# A nanobody against a Sphingomonas DUF2384 protein

The target is a DUF2384 domain-containing protein from Sphingomonas, or possibly one domain of it. Its site is a mostly helical surface with a short loop.

Target sequence: MTAEQLDELISEMTRRHRTSVEQLTRMLATDEGSNVYELAAKVAGPGVRAADWLTTAQIGLGGAVPAVLALEADGRERVMTFLMQIDQGVFV

Starting nanobody: QVQLVESGGGLVQPGGRLRLSCAASGFTSNNVRIQWYRQSPGTERELVAAILISRGFTDYGDSVKGRFTISRDNAKTTVYLEMNSLKPEDTATYYCSALHNGKDYWGRGTQVTVSS

Modelled complex:
Amino acid sequence: MTAEQLDELISEMTRRHRTSVEQLTRMLATDEGSNVYELAAKVAGPGVRAADWLTTAQIGLGGAVPAVLALEADGRERVMTFLMQIDQGVFV
Amino acid sequence: QVQLVESGGGLVQPGGRLRLSCAASGFTSNNVRIQWYRQSPGTERELVAAILISRGFTDYGDSVKGRFTISRDNAKTTVYLEMNSLKPEDTATYYCSALHNGKDYWGRGTQVTVSS
């Protein structure tokens, strides 16, 4: 791996992290965002674990990123319903 | 109604400092992300700094990190951008912006010119 290739890899990792931070903070800039976070924290674990779950594409949500989906009311309800199903052990 | 009013722009010499203010009003909660963007003629708008009002979490564009500081007052109604070690390339129109409950809000902008 050349020095230029390594610099590009580090730049890409930095961009991915920035994207995740932006997604989560946009969700938290909604009145409902704290409720979404708290349920994700209950299901996936608090802090970085919830943040990671919320900013990772989820197969159970059709490949959508939960924090992005949660910006709109319909998508937020899908995220909350999915989390409640996992939390209560209900499979549909 | 939401209002964002920028102030503090002006002409400053290279190496100087300036403080911009964004007076924010009309939001129904503190679940607001306040952002500073800048734009020079012929370029795309660039994120400078952001703060999540409810938690005080901050973020910075790479070109200003270490030189600029975003903050909020104790009443959380005014957001400041402290700009230090200013360079000619920082010359731009600076816009205060807010994201709240899925809606974007924009101020009218204030001009910052860094020139000898």
């Amino acid at each position: 791996m050349t020095a230029e290739q390594l610099d590009e890899l580090i730049s890409e990792m930095t961009r991915r992290h920035r994207t995740s931070v932006e997604q989560l903070t946009r969700m938290l800039a909604t009145d409902e965002g704290s409720n979404v976070y708290e349920l994700a924290a209950k299901v996936a674990g608090p802090g970085v674990r919830a943040a990671d779950w919320l900013t990772t594409a989820q197969i159970g949500l059709g490949g959508a990123v939960p924090a992005v989906l949660a910006l709109e009311a319909d998508g937020r309800e899908r995220v909350m319903t999915f989390l409640m199903q996992i939390d209560q052990g209900v499979f549909v | 109604q939401v209002q964002l009013v920028e102030s503090g722009g002006g002409l400053v010499q290279p190496g100087g400092r300036l403080r911009l203010s964004c007076a924010a009003s009309g939001f129904t909660s503190n679940n607001v992300r306040i952002q500073w963007y800048r734009q020079s003629p012929g370029t795309e708008r660039e994120l400078v700094a952001a703060i999540l009002i409810s938690r005080g979490f901050t973020d910075y564009g790479d070109s200003v990190k270490g030189r600029f500081t975003i903050s909020r007052d104790n009443a959380k109604t005014t957001v400041y951008l402290e700009m230090n070690s200013l360079k000619p390339e920082d010359t731009a129109t600076y816009y205060c912006s807010a994201l709240h409950n899925g809606k974007d809000y924009w101020g009218r902008g204030t001009q910052v010119t860094v020139s000898s």

The starting design touches the target between Arg18 and Asp31. Numbering is sequential along each chain, not an antibody scheme. All structures and outcomes come from computation, and none is confirmed by experiment.

## The CDR loops around target Ala29 to Asp31

Step 1. Does N31L make the nanobody a weaker binder?

Prediction: Yes, far weaker, with no reliable pose. Asn31 in CDR1 rests against target Ala29, Thr30 and Asp31 and hydrogen-bonds to the aspartate. Leucine cannot make that bond, which may explain the loss.

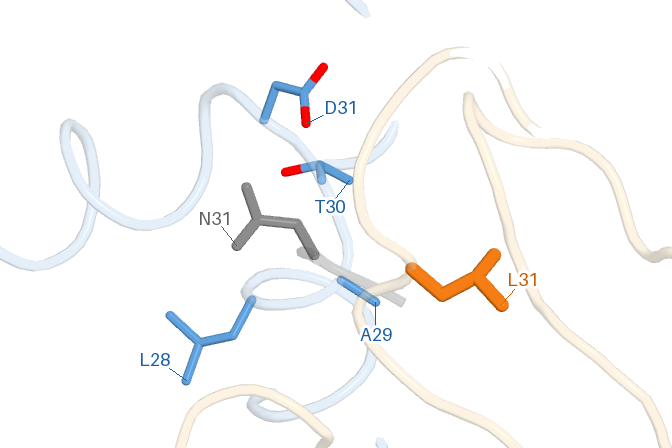
N31L overlaid on the earlier pose near Ala29 to Asp31, with the old side chain gray, the new one orange and target residues blue. Only one of the repeated predictions is pictured each time, with dashes for its possible hydrogen bonds; the text follows the consensus of the predictions, so the two can differ.

Step 2. Does N31Y+L99D damage binding?

Prediction: It does, severely, and the complex becomes uncertain. Tyrosine may be too bulky for Asn31's place, while aspartate puts a charge where CDR3's Leu99 lies against target Arg26. Either could be responsible.

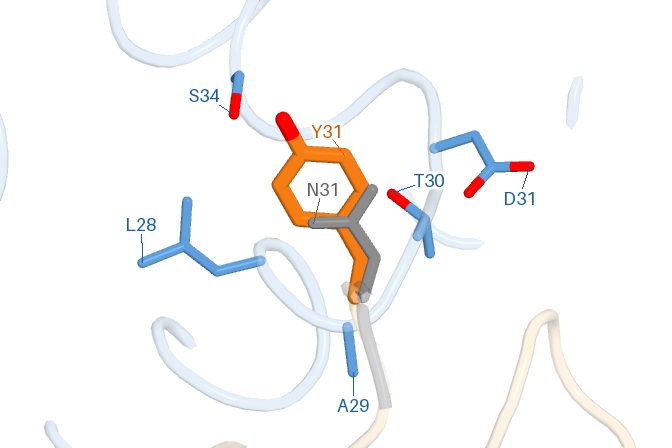
N31Y overlaid on the earlier pose near target Leu28 to Asp31 and Ser34.

Step 3. Can R55L+G102Y be regarded as beneficial?

Prediction: Yes, and this design becomes the current lead. In CDR2, Arg55 only grazes target Ser34, whereas Leu55 settles against target Tyr37. In CDR3, Tyr102 lies on target Thr30, which glycine hardly reaches. Binder Leu99 also gains target Ala29, though binder Asn31 loses its packing on Asp31. Burying more surface probably helps, but neither substitution is tested alone.

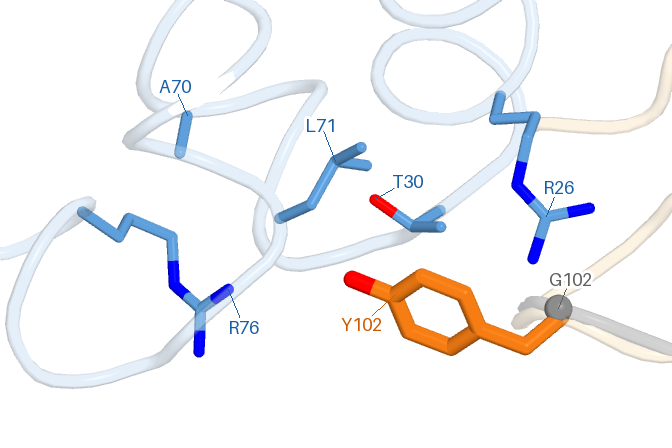
G102Y near target Thr30, Leu71 and Arg76, with the old binder overlaid on the new pose.

Step 4. Should F57V+N101R go into affinity maturation?

Prediction: No; it seems to undermine binding badly, leaving no dependable pose. Valine shortens CDR2's Phe57, which contacts target Leu28. CDR3's Asn101 hydrogen-bonds to the target's Ala29 backbone and to Asp31, backbone included. Arginine complements aspartate in charge but may be too long here.

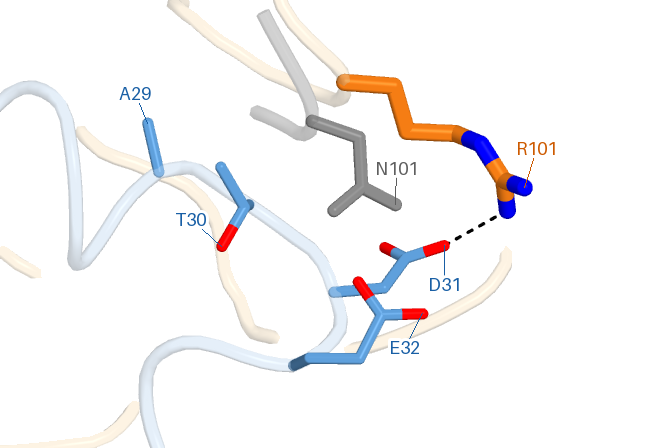
N101R beside target Ala29 to Glu32.

## CDR1 and its neighbours along target Thr25 to Ser34

Step 5. Is the nanobody a weaker binder with R33E?

Prediction: Yes, much weaker, with no settled placement. Arg33 in CDR1 lies against target Thr25. Glutamate is shorter and brings negative charge toward target Glu22, a helical turn away, so repulsion is plausible.

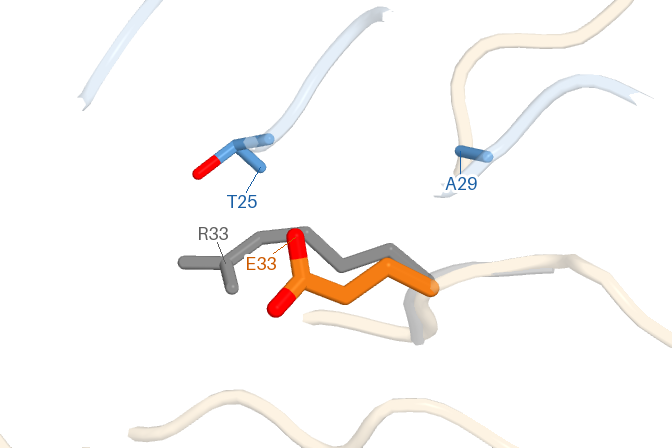
R33E overlaid on the earlier pose near target Thr25 and Ala29.

Step 6. Does N31D harm binding?

Prediction: It does; binding suffers greatly and the pose is unresolved. In the current lead, Asn31 hydrogen-bonds to target Asp31 and Ser34. Aspartate keeps the shape but replaces a hydrogen-bond donor with a negative charge. Together with N31L, this suggests that size alone is insufficient and the amide matters.

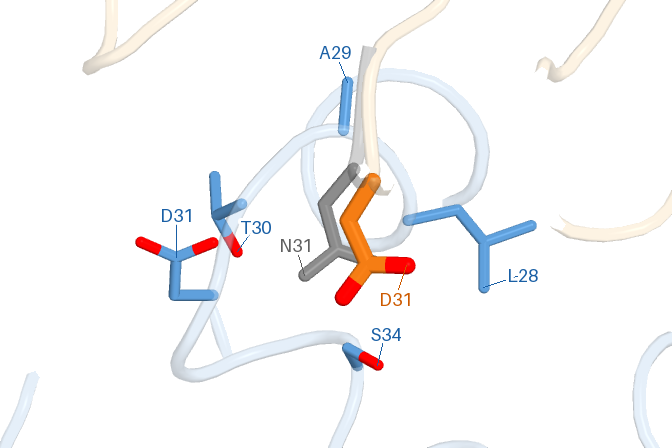
N31D overlaid on the earlier pose near target Asp31 and Ser34.

Step 7. Is N31Y+N101Q beneficial for engaging the target?

Prediction: No, it is strongly detrimental, and no trustworthy complex forms. Both binder asparagines hydrogen-bond to target Asp31. Tyrosine removes one amide and glutamine extends the other, so either may disturb a closely spaced network.

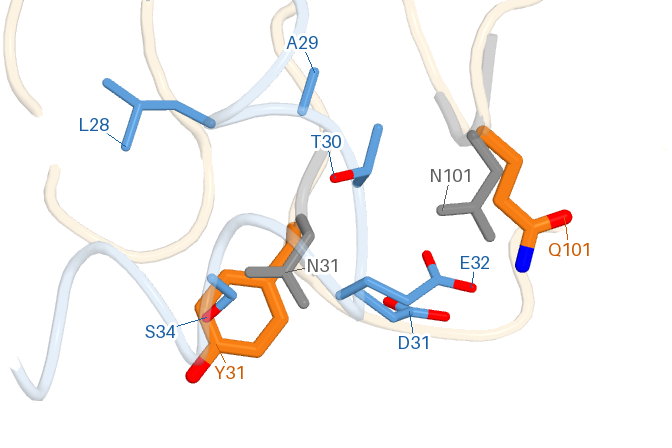
N31Y+N101Q overlaid on the earlier pose near target Leu28 to Glu32 and Ser34.

Step 8. Does N31V+F57L belong in affinity maturation?

Prediction: No; binding appears far worse and the pose doubtful. Valine cannot reproduce Asn31's bonds to target Asp31 and Ser34, and leucine offers target Leu28 less surface than Phe57 does. Since other Asn31 replacements fail alone, leucine's own effect remains unclear.

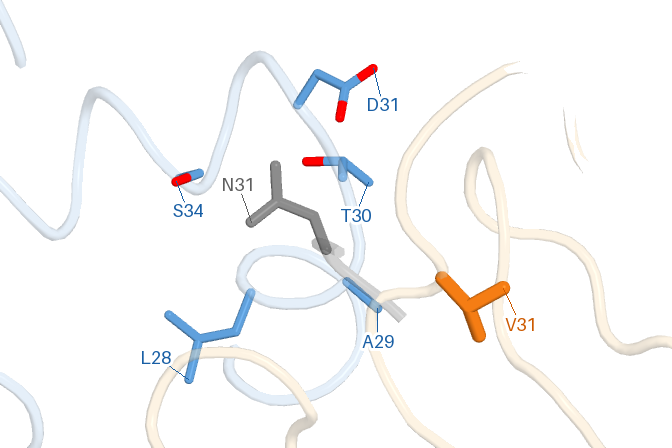
N31V overlaid on the earlier pose near target Ala29 to Asp31 and Ser34.

Step 9. Does L99M+H100F weaken the binder?

Prediction: Yes, greatly, with no credible pose. Leu99 sits against target Arg26 and Ala29, while its CDR3 neighbour His100 only brushes Ala29 and Asp31. Methionine is a mild change and histidine contributes little contact, so the contacts do not explain a loss this large.

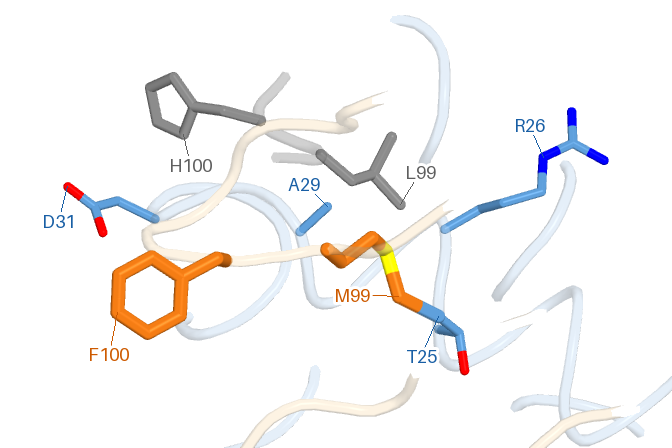
L99M+H100F near target Thr25, Arg26, Ala29 and Asp31.

Step 10. Is R33N+L99A damaging to binding?

Prediction: It is, heavily, and the binder finds no firm position. Both side chains shrink, probably withdrawing Arg33 from target Thr25 and Leu99 from target Arg26 and Ala29.

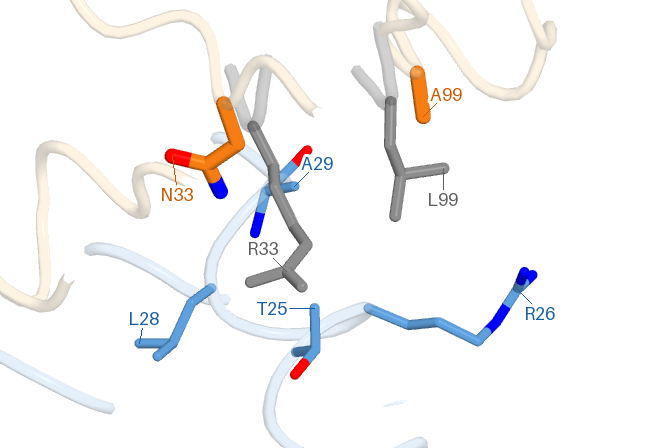
R33N+L99A overlaid on the earlier pose near target Thr25, Arg26 and Ala29.

Step 11. Can S29R be counted as a benefit?

Prediction: No, it is highly detrimental, leaving the pose uncertain. Ser29 in CDR1 hydrogen-bonds to target Asp31. Arginine could in principle form a salt bridge there, but a short hydroxyl side chain apparently fits better.

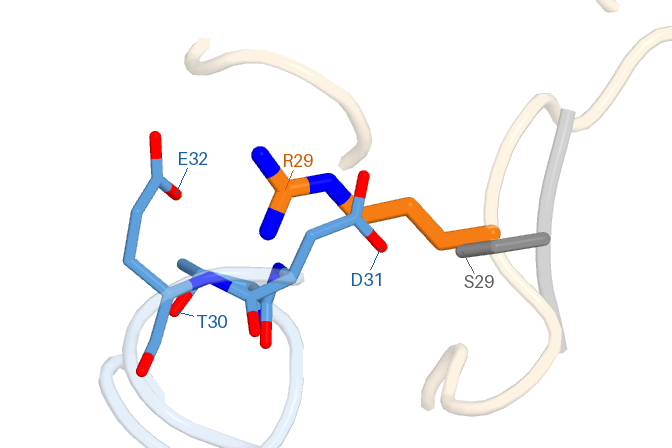
S29R overlaid on the earlier pose near target Thr30, Asp31 and Glu32.

## CDR2 and the target helix from Glu22 to Leu28

Step 12. Should I34M+D59L go into affinity maturation?

Prediction: Yes; it seems to boost binding, and both substitutions join the current lead. CDR2's Asp59, initially salt-bridged to target Arg18, has no stable contact by now. Leu59 rests against target Glu22, adding packing and removing a negative charge near an acid. CDR1 position 34 makes no lasting target contact with either side chain. Leucine is thus the likelier contributor, though it is not isolated.

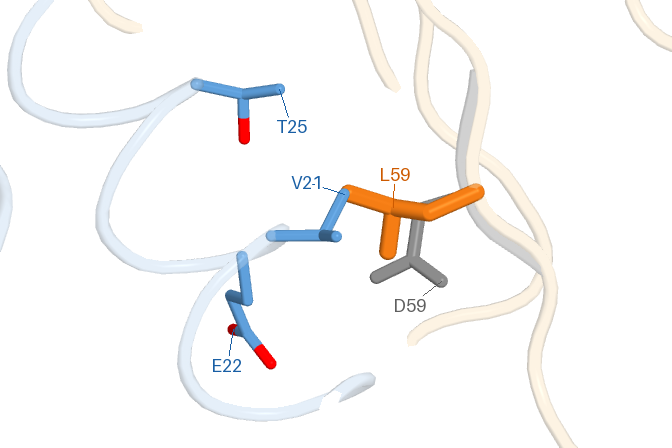
D59L near target Val21, Glu22 and Thr25, with the old binder overlaid on the new pose.

Step 13. Does L52V make for a weaker binder?

Prediction: Not weaker; stronger, in fact, and it is kept in the current lead. Leu52 in CDR2 touches target Leu28, while Val52 touches Thr25 as well. Binder Leu55 now reaches Leu28, and binder Phe57 reaches target Gly47. The smaller side chain may let the whole loop sit closer.

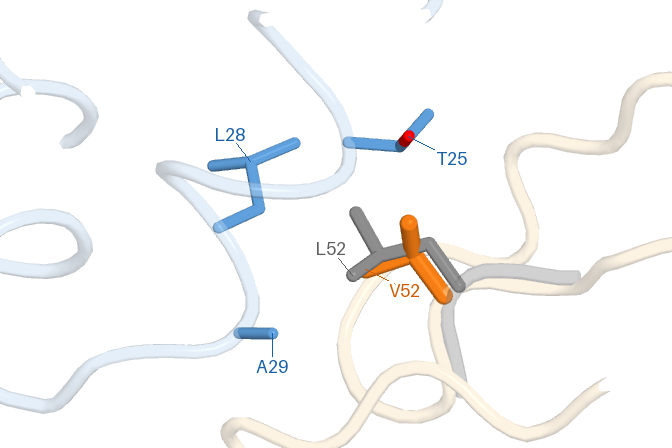
L52V beside target Thr25, Leu28 and Ala29.

## The rim and centre of the site

Step 14. Does S29H+Y102Q impair binding?

Prediction: It does, sharply, with no reliable complex. Histidine enlarges Ser29 at its hydrogen bond to target Asp31. Glutamine removes the ring of Tyr102, which now both covers target Thr30 and hydrogen-bonds to Arg76. Either change could account for the drop.

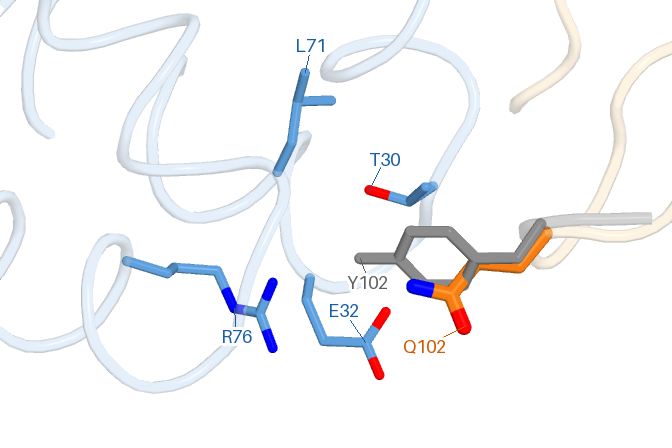
Y102Q overlaid on the earlier pose near target Thr30, Leu71 and Arg76.

Step 15. Is V52A+F57S good for target engagement?

Prediction: No, it is very detrimental, and the pose is unsettled. Val52 contacts target Thr25 and Leu28, and Phe57 fits among target Leu24, Leu28, Gly47 and Ala51. Shrinking both probably hollows out this hydrophobic cluster.

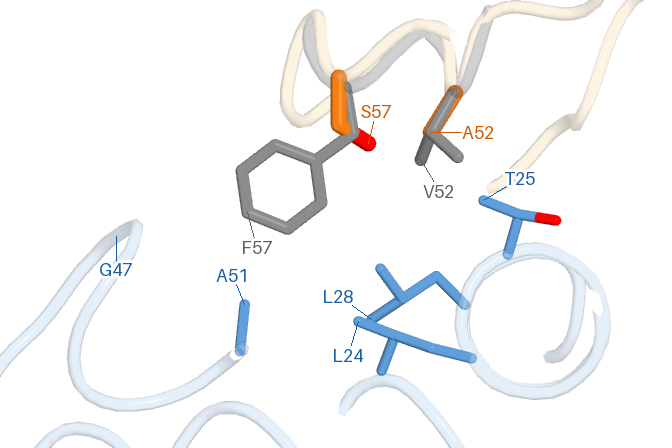
V52A+F57S overlaid on the earlier pose near target Leu24, Thr25, Leu28, Gly47 and Ala51.

Step 16. Should V32G+R33Y enter affinity maturation?

Prediction: No; it seems to undermine binding severely, with no convincing pose. Arg33 now forms a salt bridge with target Glu22 and both packs against and hydrogen-bonds to Thr25. Tyrosine cannot supply that charge. Val32 only skims target Leu28 and Ala29, but glycine could loosen CDR1.

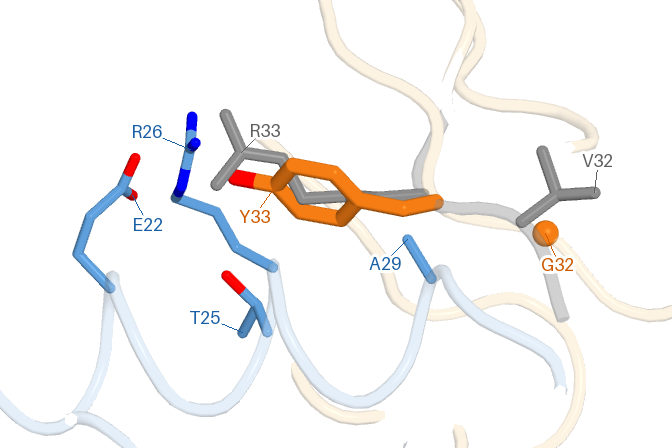
V32G+R33Y overlaid on the earlier pose near target Glu22, Thr25, Arg26 and Ala29.

## What this target wants

The best design comes from step 13 and carries I34M+L52V+R55L+D59L+G102Y. It is predicted to bind far better than the start, with a confidently modelled interface.

Final nanobody: QVQLVESGGGLVQPGGRLRLSCAASGFTSNNVRMQWYRQSPGTERELVAAIVISLGFTLYGDSVKGRFTISRDNAKTTVYLEMNSLKPEDTATYYCSALHNYKDYWGRGTQVTVSS

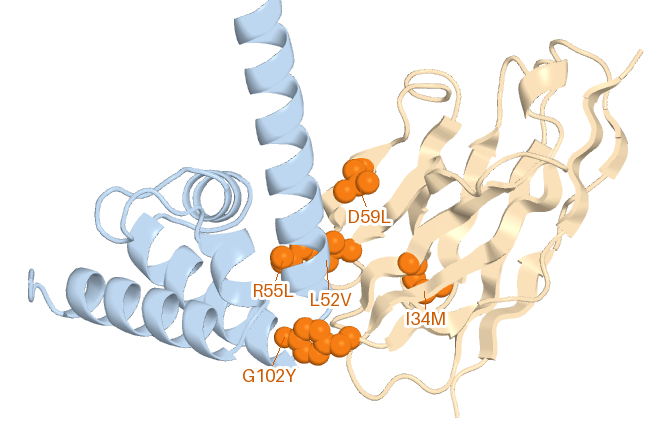
The final complex, with the target pale blue, the binder pale orange and side chains that differ from the start as orange spheres.

The predictions favor short, neutral hydrogen-bond donors around target Asp31: binder Ser29, Asn31 and Asn101. Along the helix, they favor binder Arg33 at target Glu22 and Thr25, with binder Asp62 pairing with target Arg18.

They also favor hydrophobic packing. Binder Val52, Leu55 and Phe57 surround target Leu28, Leu59 meets Glu22 and Thr25, Leu99 meets Arg26 and Ala29, and Tyr102 spans Thr30 and Arg76.

They argue against acids at binder positions 31 and 33, leucine at 31, and long side chains at 29. Shrinking Phe57 or replacing Leu99 or Asn101 also looks risky, although those changes are tested only in pairs.